Tuning a minibinder against a FrmR family regulator

The surface this binder covered was a stretch of helices and a connecting loop, with nonpolar side chains along much of its length and charged and polar ones toward either end. It belonged to a FrmR family DNA-binding transcriptional regulator from Clostridiaceae.

Target sequence: MEDTARKDLIKRLKTIRGHIQGVEKMIEENKECDAVMQQITAIKSSVEKVGWILIKDHAAECIVKNPSDREEVNRTIQKIAQFLK

The starting minibinder, 92 residues long: MSPRAEREAKQMIKELEDIRSKMEARGTDVTDVDKSLDRTKKAIGADNLLGVYILLVMVILSILVVADDDDQEIKNLVKGVLKKLSKFENKN

Backbone model:
Amino acid sequence: MEDTARKDLIKRLKTIRGHIQGVEKMIEENKECDAVMQQITAIKSSVEKVGWILIKDHAAECIVKNPSDREEVNRTIQKIAQFLK
Amino acid sequence: MSPRAEREAKQMIKELEDIRSKMEARGTDVTDVDKSLDRTKKAIGADNLLGVYILLVMVILSILVVADDDDQEIKNLVKGVLKKLSKFENKN
């Protein structure tokens, strides 16, 4: 994984961690269920994007190392299908 | 690559372009999707079947990175292209 891509993923994970801490505080303060769920939905979206970036970076790395590896391309297709579920 | 493989690859590119256009119309920044599409089109011109197959996967991933997670229409359209891409690999 390239250094720029790794730094972007770590930044996204740090943001997610801060967002989760915010939700923890909301629960401690007995905030409304709907308000908490809105934040949970946003966190879910952020985590899903990290997942797509990871799959994309892994696929790009495998292409560089083994450009003729059809089995790896098929494995990538399966990861996409599973993550879309 | 065979004329059949080329025709199928171009069809999948057209479907991915349609998905990209729907996303753009909804306000999504499709710059990275467009770059990925351009690379795939160039691979067809260079007659590189395995490269085209790989680059089609990368277009799909570029779409999924930027698509709204709640947009089930886009996810369903992507699933359709994935099914065609799986058959494309088995045939060619």

The binder met this surface with its third and fourth helices and the loop between them. Every structure and effect described here came from computational prediction, and none was measured. Each variant was made from the best design so far and compared with it, and all mutations were in the binder.

For Leu50Trp with Leu64Arg, the model expected binding to fall. Both leucines sat on the binder's third helix, Leu50 against the target's Ser68 and Leu64 against its Trp52. The variant could not be placed reliably, so either the added bulk or the new charge might have been responsible.

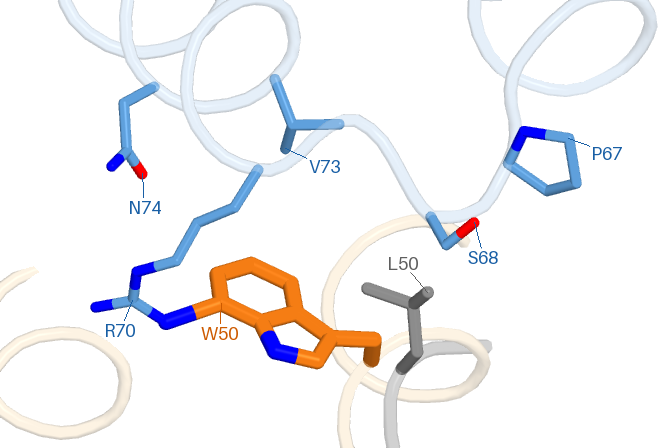
Leu50Trp, with the old side chain in gray, the new one in orange and target residues including Pro67, Ser68 and Arg70 in blue. In every panel, a dashed line is a polar contact in that particular model; only those that persist from model to model count as bonds in the text.

The thing to know about Leu61Tyr was that it weakened the predicted interaction. On the binder's third helix, Leu61 had nestled among the target's Ile55, Lys56 and Ile80. No dependable structure emerged with tyrosine, whose ring and hydroxyl may have fitted poorly in that largely nonpolar space.

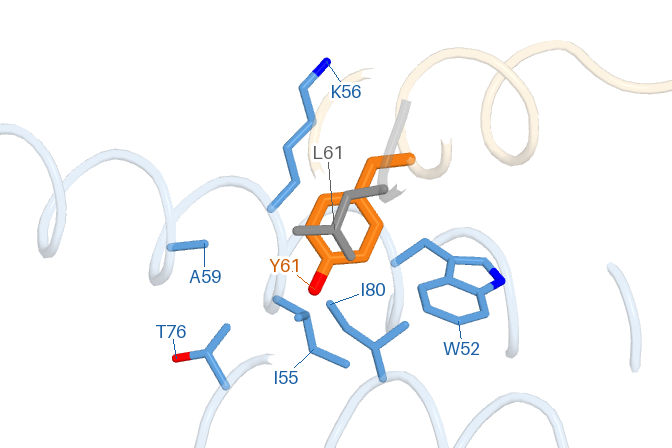
Leu61Tyr among the target's Trp52, Ile55, Lys56 and Ile80.

Honestly, the Leu61Phe mutant looked like a step backward in the prediction. Leucine's contacts again gave way to an uncertain placement. Phenylalanine lacks tyrosine's hydroxyl, which suggested that the size or flat shape of the ring was trouble enough.

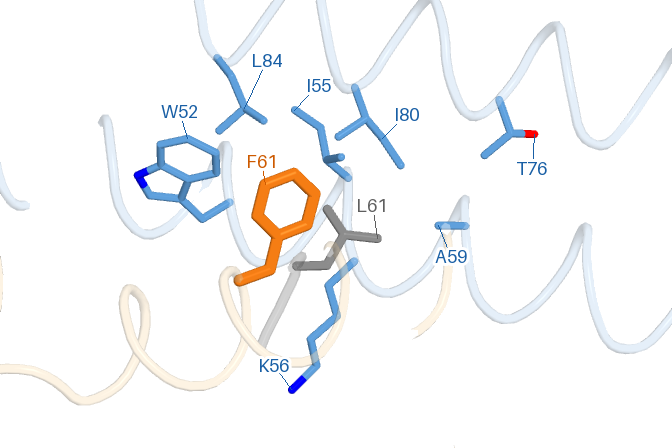
Leu61Phe with the target's Ile55, Lys56, Ala59 and Ile80.

Swapping in Val57Asn was predicted to leave a weaker binder. Val57, a turn from Leu61 on the binder, had rested on the target's Thr76 and Ile77. The model was unsure where this variant sat, but burying an amide without hydrogen bond partners would plausibly be costly.

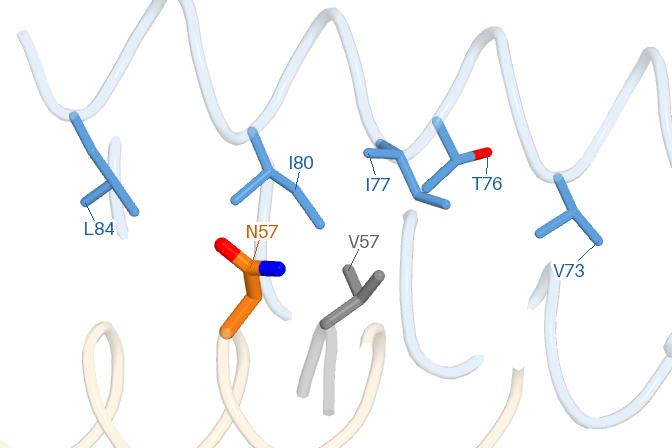
Val57Asn near the target's Val73, Thr76 and Ile77.

For Asp70Gln, the model expected binding to rise sharply. The aspartate, in the binder's loop, had made no consistent contact, and glutamine only grazed the target's Thr41. Elsewhere, the binder's Leu82 gained packing against the target's Ile77 and Ala81, while the binder's Asp69 stopped packing against the target's Glu48. So light a touch hardly explained the gain, and removing a negative charge from an acidic loop near that glutamate may have mattered more. This became the best design so far.

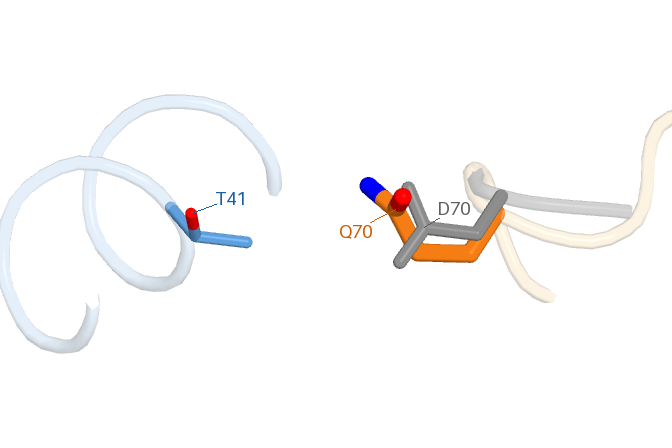
Asp70Gln beside the target's Thr41.

The thing to know about Leu64Val was that it greatly weakened the modelled interaction. The binder's Leu64 had leaned on the target's Trp52, and with valine no convincing complex formed. A shorter side chain may have failed to reach the ring, and valine's branching near the backbone also suits helices less well.

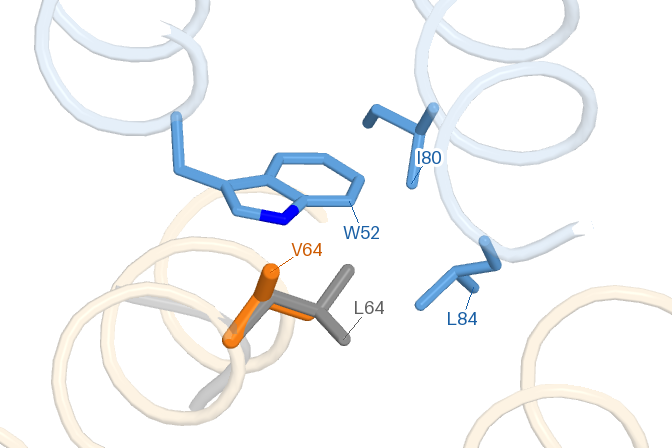
Leu64Val with the target's Trp52, Ile80 and Leu84.

The Leu82Met mutant looked, by the model's estimate, like a step backward. On the binder's fourth helix, methionine met the same target residues as leucine had: Ile77, Ile80 and Ala81. The binder's Glu89 even gained packing against the target's Arg70. The contacts did not explain the loss, though holding a more flexible side chain still could have carried a cost.

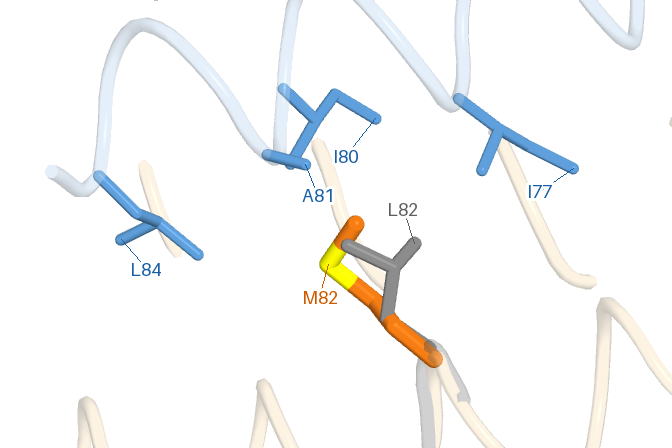
Leu82Met among the target's Ile77, Ile80, Ala81 and Leu84.

Swapping in Leu50Phe and Val65Phe was expected to leave a much weaker binder. The binder's Leu50 had touched the target's Ser68 and Arg70. At the other end of that helix, Val65 had lain against the target's Trp52, Ile53 and Lys56, with a backbone hydrogen bond to its Lys49. Crowding by a new ring seemed possible, but the variant's placement was unreliable and neither mutation was tested alone.

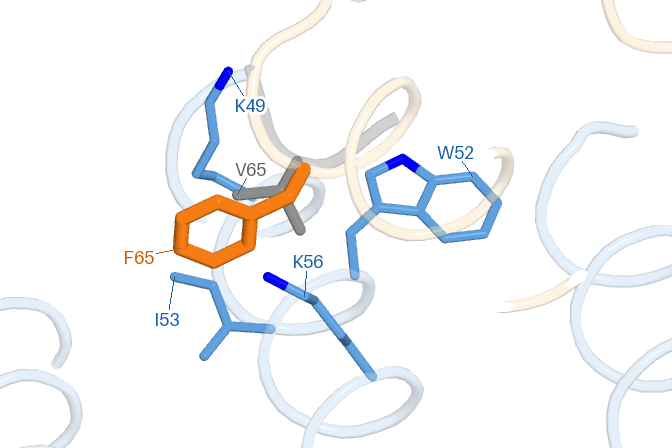
Val65Phe, overlaid on the earlier design's pose, with the target's Lys49, Trp52, Ile53 and Lys56.

For Asp69Glu with Leu82Ala, the model expected binding to fall steeply. The binder's Asp69 had hydrogen bonded to the target's Ser45 while sitting near the like charge of its Glu48, and the binder's Leu82 had covered the target's Ile77, Ile80 and Ala81. Glutamate kept the charge, and alanine removed most of a nonpolar side chain. Lost packing was a reasonable suspect, though two mutations and no trustworthy structure left the cause open.

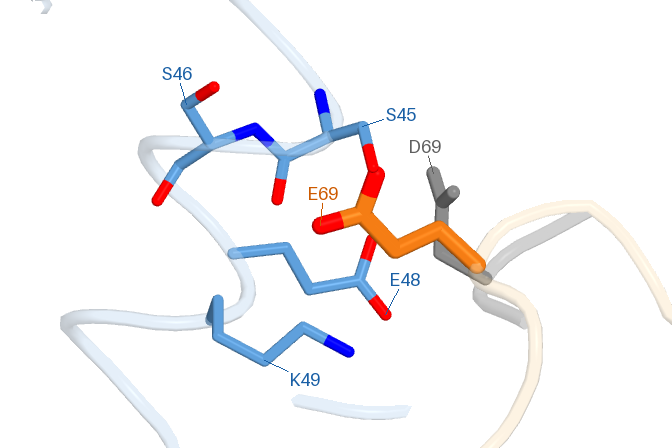
Asp69Glu, overlaid on the earlier design's pose, near the target's Ser45, Glu48 and Lys49.

The thing to know about Lys79Met was that it left the predicted interaction about the same. Both side chains reached from the binder's fourth helix to the target's Leu84, so lysine's carbon chain probably already supplied what methionine could offer. Lysine stayed.

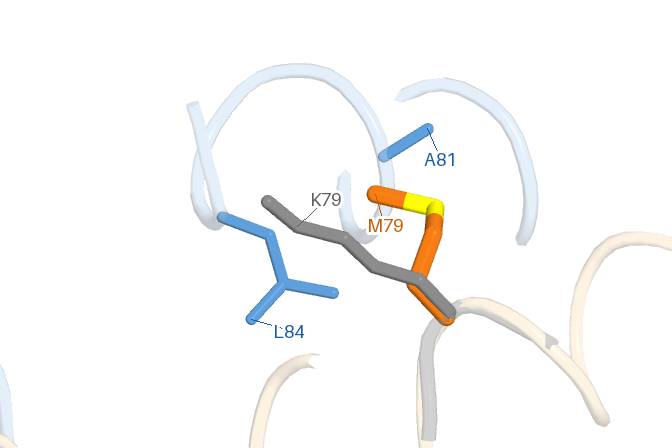
Lys79Met beside the target's Ala81 and Leu84.

Honestly, the Glu89Pro mutant looked like a wash in the model. Near the end of the binder's fourth helix, Glu89 had made a salt bridge and a backbone hydrogen bond with the target's Arg70 and touched its Asn74. Proline kept no lasting contact, although the binder's Leu64 gained a backbone hydrogen bond to the target's Lys49. The salt bridge apparently added little overall, and the mutation was not kept.

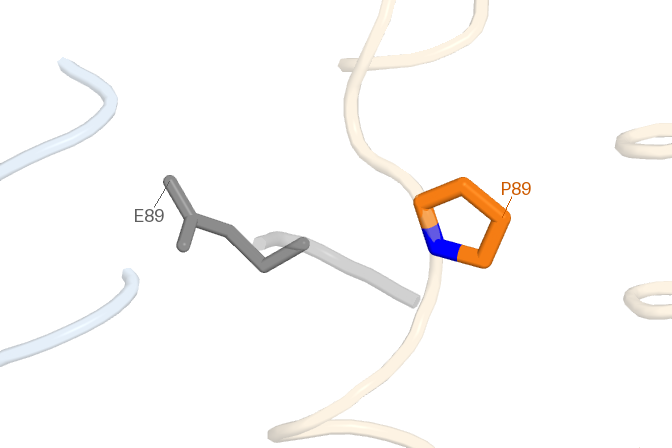
Glu89Pro, with the old binder laid onto the new pose and no target residue near enough to draw.

Swapping in Leu61Gln was predicted to leave a far weaker binder. Leucine's packing against the target's Ile55, Lys56 and Ile80 gave way to no clear binding arrangement. Together with the aromatic variants, this polar replacement suggested that the site needed both leucine's shape and its greasiness.

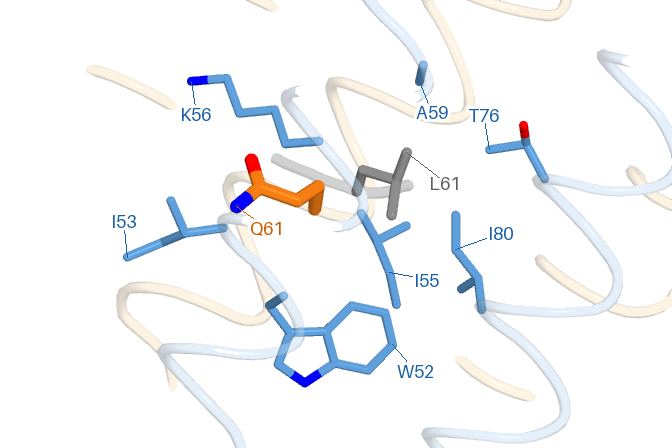
Leu61Gln among the target's Trp52, Ile55, Lys56 and Ile80.

For Leu64Phe with Val78Tyr, the model expected a large fall in binding. The binder's Leu64 had pressed on the target's Trp52, while Val78 on the binder's fourth helix had only brushed the target's Leu84. Two added rings may have overfilled the space, but the complex was too uncertain to tell, and their effects could not be separated.

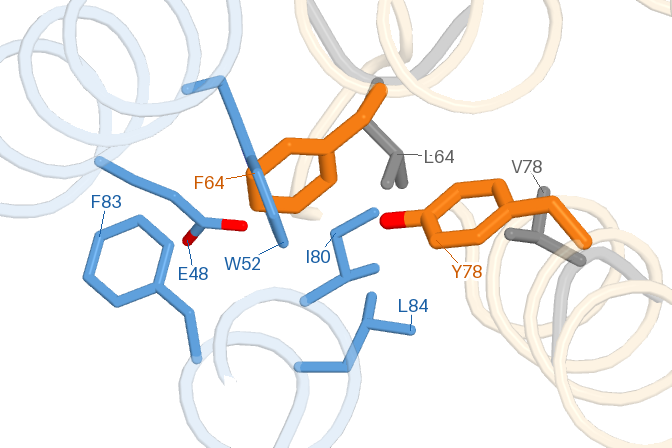
Leu64Phe and Val78Tyr, overlaid on the earlier design's pose, with the target's Trp52, Phe83 and Leu84.

The thing to know about Glu89Val was that it strengthened the predicted interaction. Valine gave up the salt bridge to the target's Arg70 but kept the backbone hydrogen bond, and it packed against the target's Arg70 and Val73 in place of Asn74. Among other shifts, the binder's Leu61 picked up the target's Trp52. Since proline had also removed the charge without helping, nonpolar contact with the backbone bond intact seemed the likelier benefit. Val89 joined Gln70 in the best design so far.

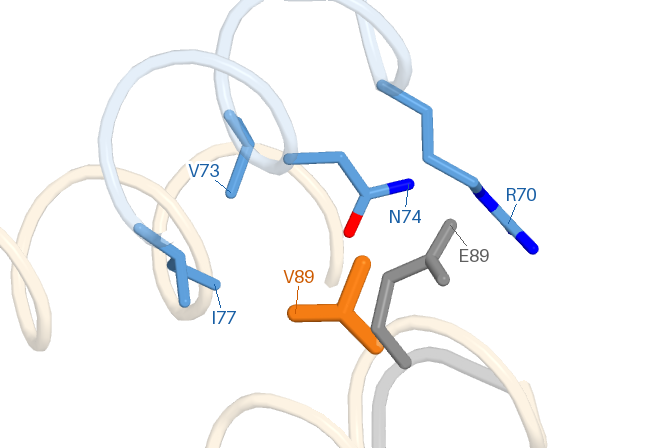
Glu89Val with the target's Arg70, Val73, Asn74 and Ile77.

The Leu55Phe mutant looked like a wash in the prediction. Neither side chain at this position on the binder's third helix held a consistent contact with the target, which probably explained the indifference. The mutation was left behind.

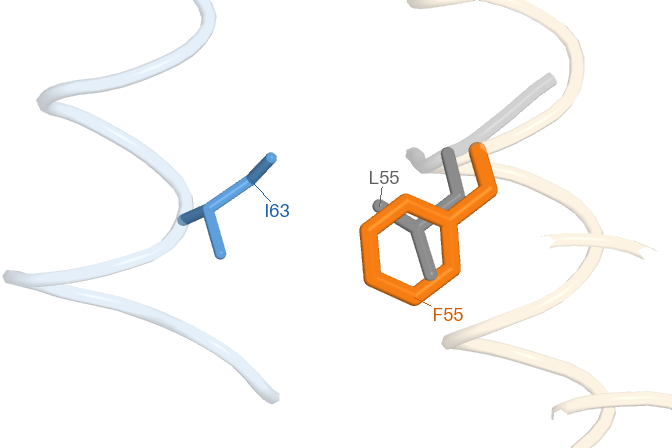
Leu55Phe near the target's Ile63.

Swapping in Gln70Asn was expected to leave an about equally good binder. Glutamine by now rested against the target's Thr41, and the shorter asparagine only skimmed it. That tolerance fitted the idea that losing aspartate's charge mattered more than reach. Glutamine stayed.

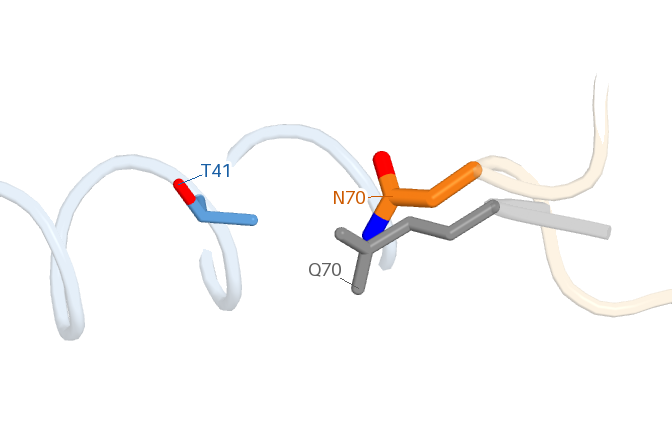
Gln70Asn beside the target's Thr41.

For Leu64Tyr, the model expected binding to drop heavily. Leucine had contacted the target's Trp52 and made a backbone hydrogen bond to its Lys49, whereas the tyrosine variant could not be positioned with confidence. With both smaller valine and larger tyrosine faring badly, this site appeared to demand a close fit.

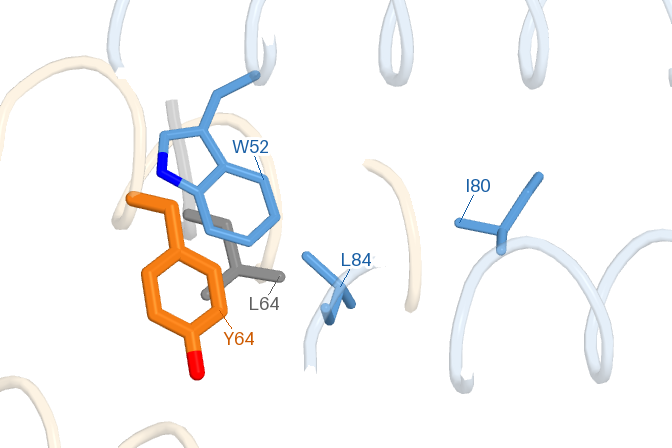
Leu64Tyr with the target's Trp52, Ile80 and Leu84.

The thing to know about Asp69Pro was that it strengthened the modelled interaction. This aspartate in the binder's loop had formed a salt bridge with the target's Lys49, but also lay near its negative Glu48. Proline packed against both, and against the target's Ser45, which gained a hydrogen bond from the binder's Gln70. Relief of repulsion and a stiffer loop may have outweighed the lost salt bridge. Pro69 was carried into the best design so far.

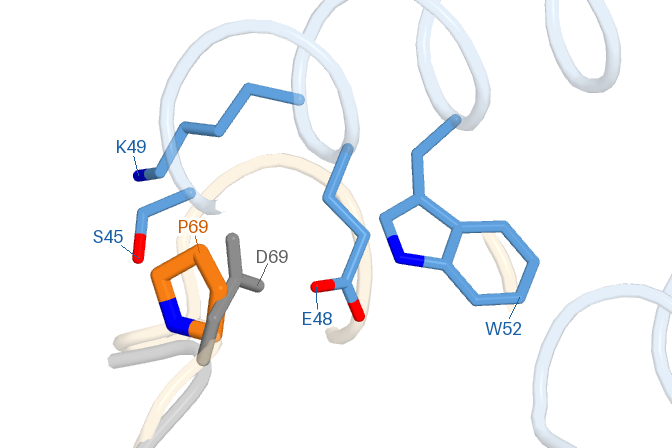
Asp69Pro with the target's Ser45, Glu48, Lys49 and Trp52.

Honestly, the Tyr53Met and Leu55Trp double mutant looked like an improvement in the prediction. On the binder's third helix, Tyr53 had rested on the target's Val73, and methionine only brushed that residue and the target's Arg70. Tryptophan reached the target's Val64, where leucine had made no regular contact. The binder's Val57 also gained the target's Ile63, and the binder's Met58 gained the target's Ala59 and Val64. Broader nonpolar packing was a plausible explanation, though neither mutation could be credited alone. Both were kept.

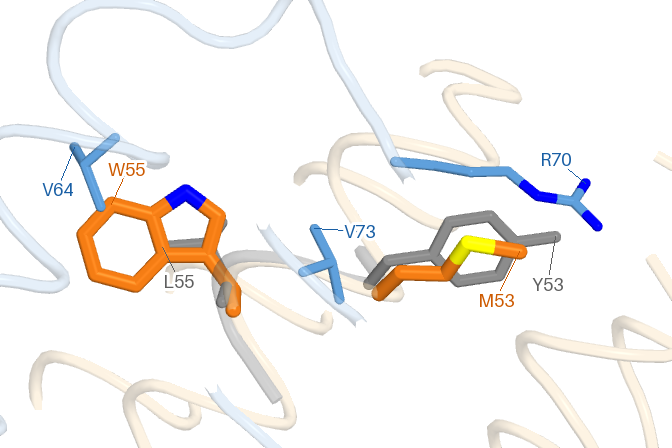
Tyr53Met and Leu55Trp with the target's Val64, Arg70 and Val73.

That variant was the best overall, combining Tyr53Met, Leu55Trp, Asp69Pro, Asp70Gln and Glu89Val. It was predicted to bind far better than the starting design, with a confidently modelled interface.

Final sequence: MSPRAEREAKQMIKELEDIRSKMEARGTDVTDVDKSLDRTKKAIGADNLLGVMIWLVMVILSILVVADPQDQEIKNLVKGVLKKLSKFVNKN

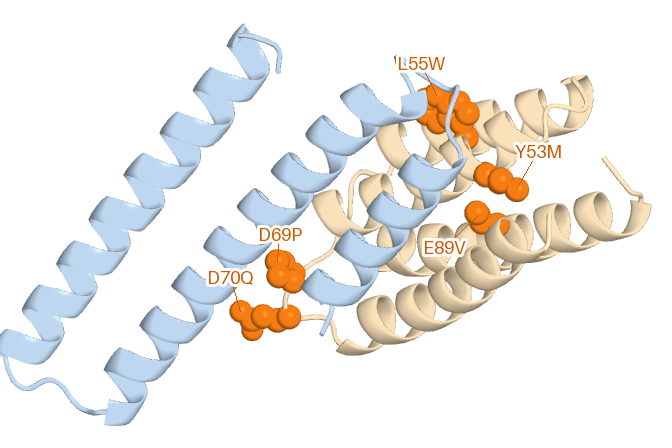
The whole final complex, with the target in pale blue, the binder in pale orange and side chains that differ from the start as orange spheres.

The predictions favored a binder with a closely fitted aliphatic center. That meant leucine at binder position 61 against the target's Ile55, Lys56 and Ile80, leucine at 64 against its Trp52, valine at 57 against its Thr76 and Ile77, and leucine at 82 against its Ile77, Ile80 and Ala81. The changes to avoid were aromatic rings or glutamine at 61, valine or tyrosine at 64, asparagine at 57 and methionine at 82.

Around that center, the predictions favored replacing acidic binder residues with suitable neutral ones: proline at 69 facing the target's Glu48, an amide at 70 near its Thr41 and Ser45, and valine at 89 with a backbone hydrogen bond to its Arg70. They also favored methionine at 53 and tryptophan at 55 as a pair, with nonpolar packing that extended to the target's Val64.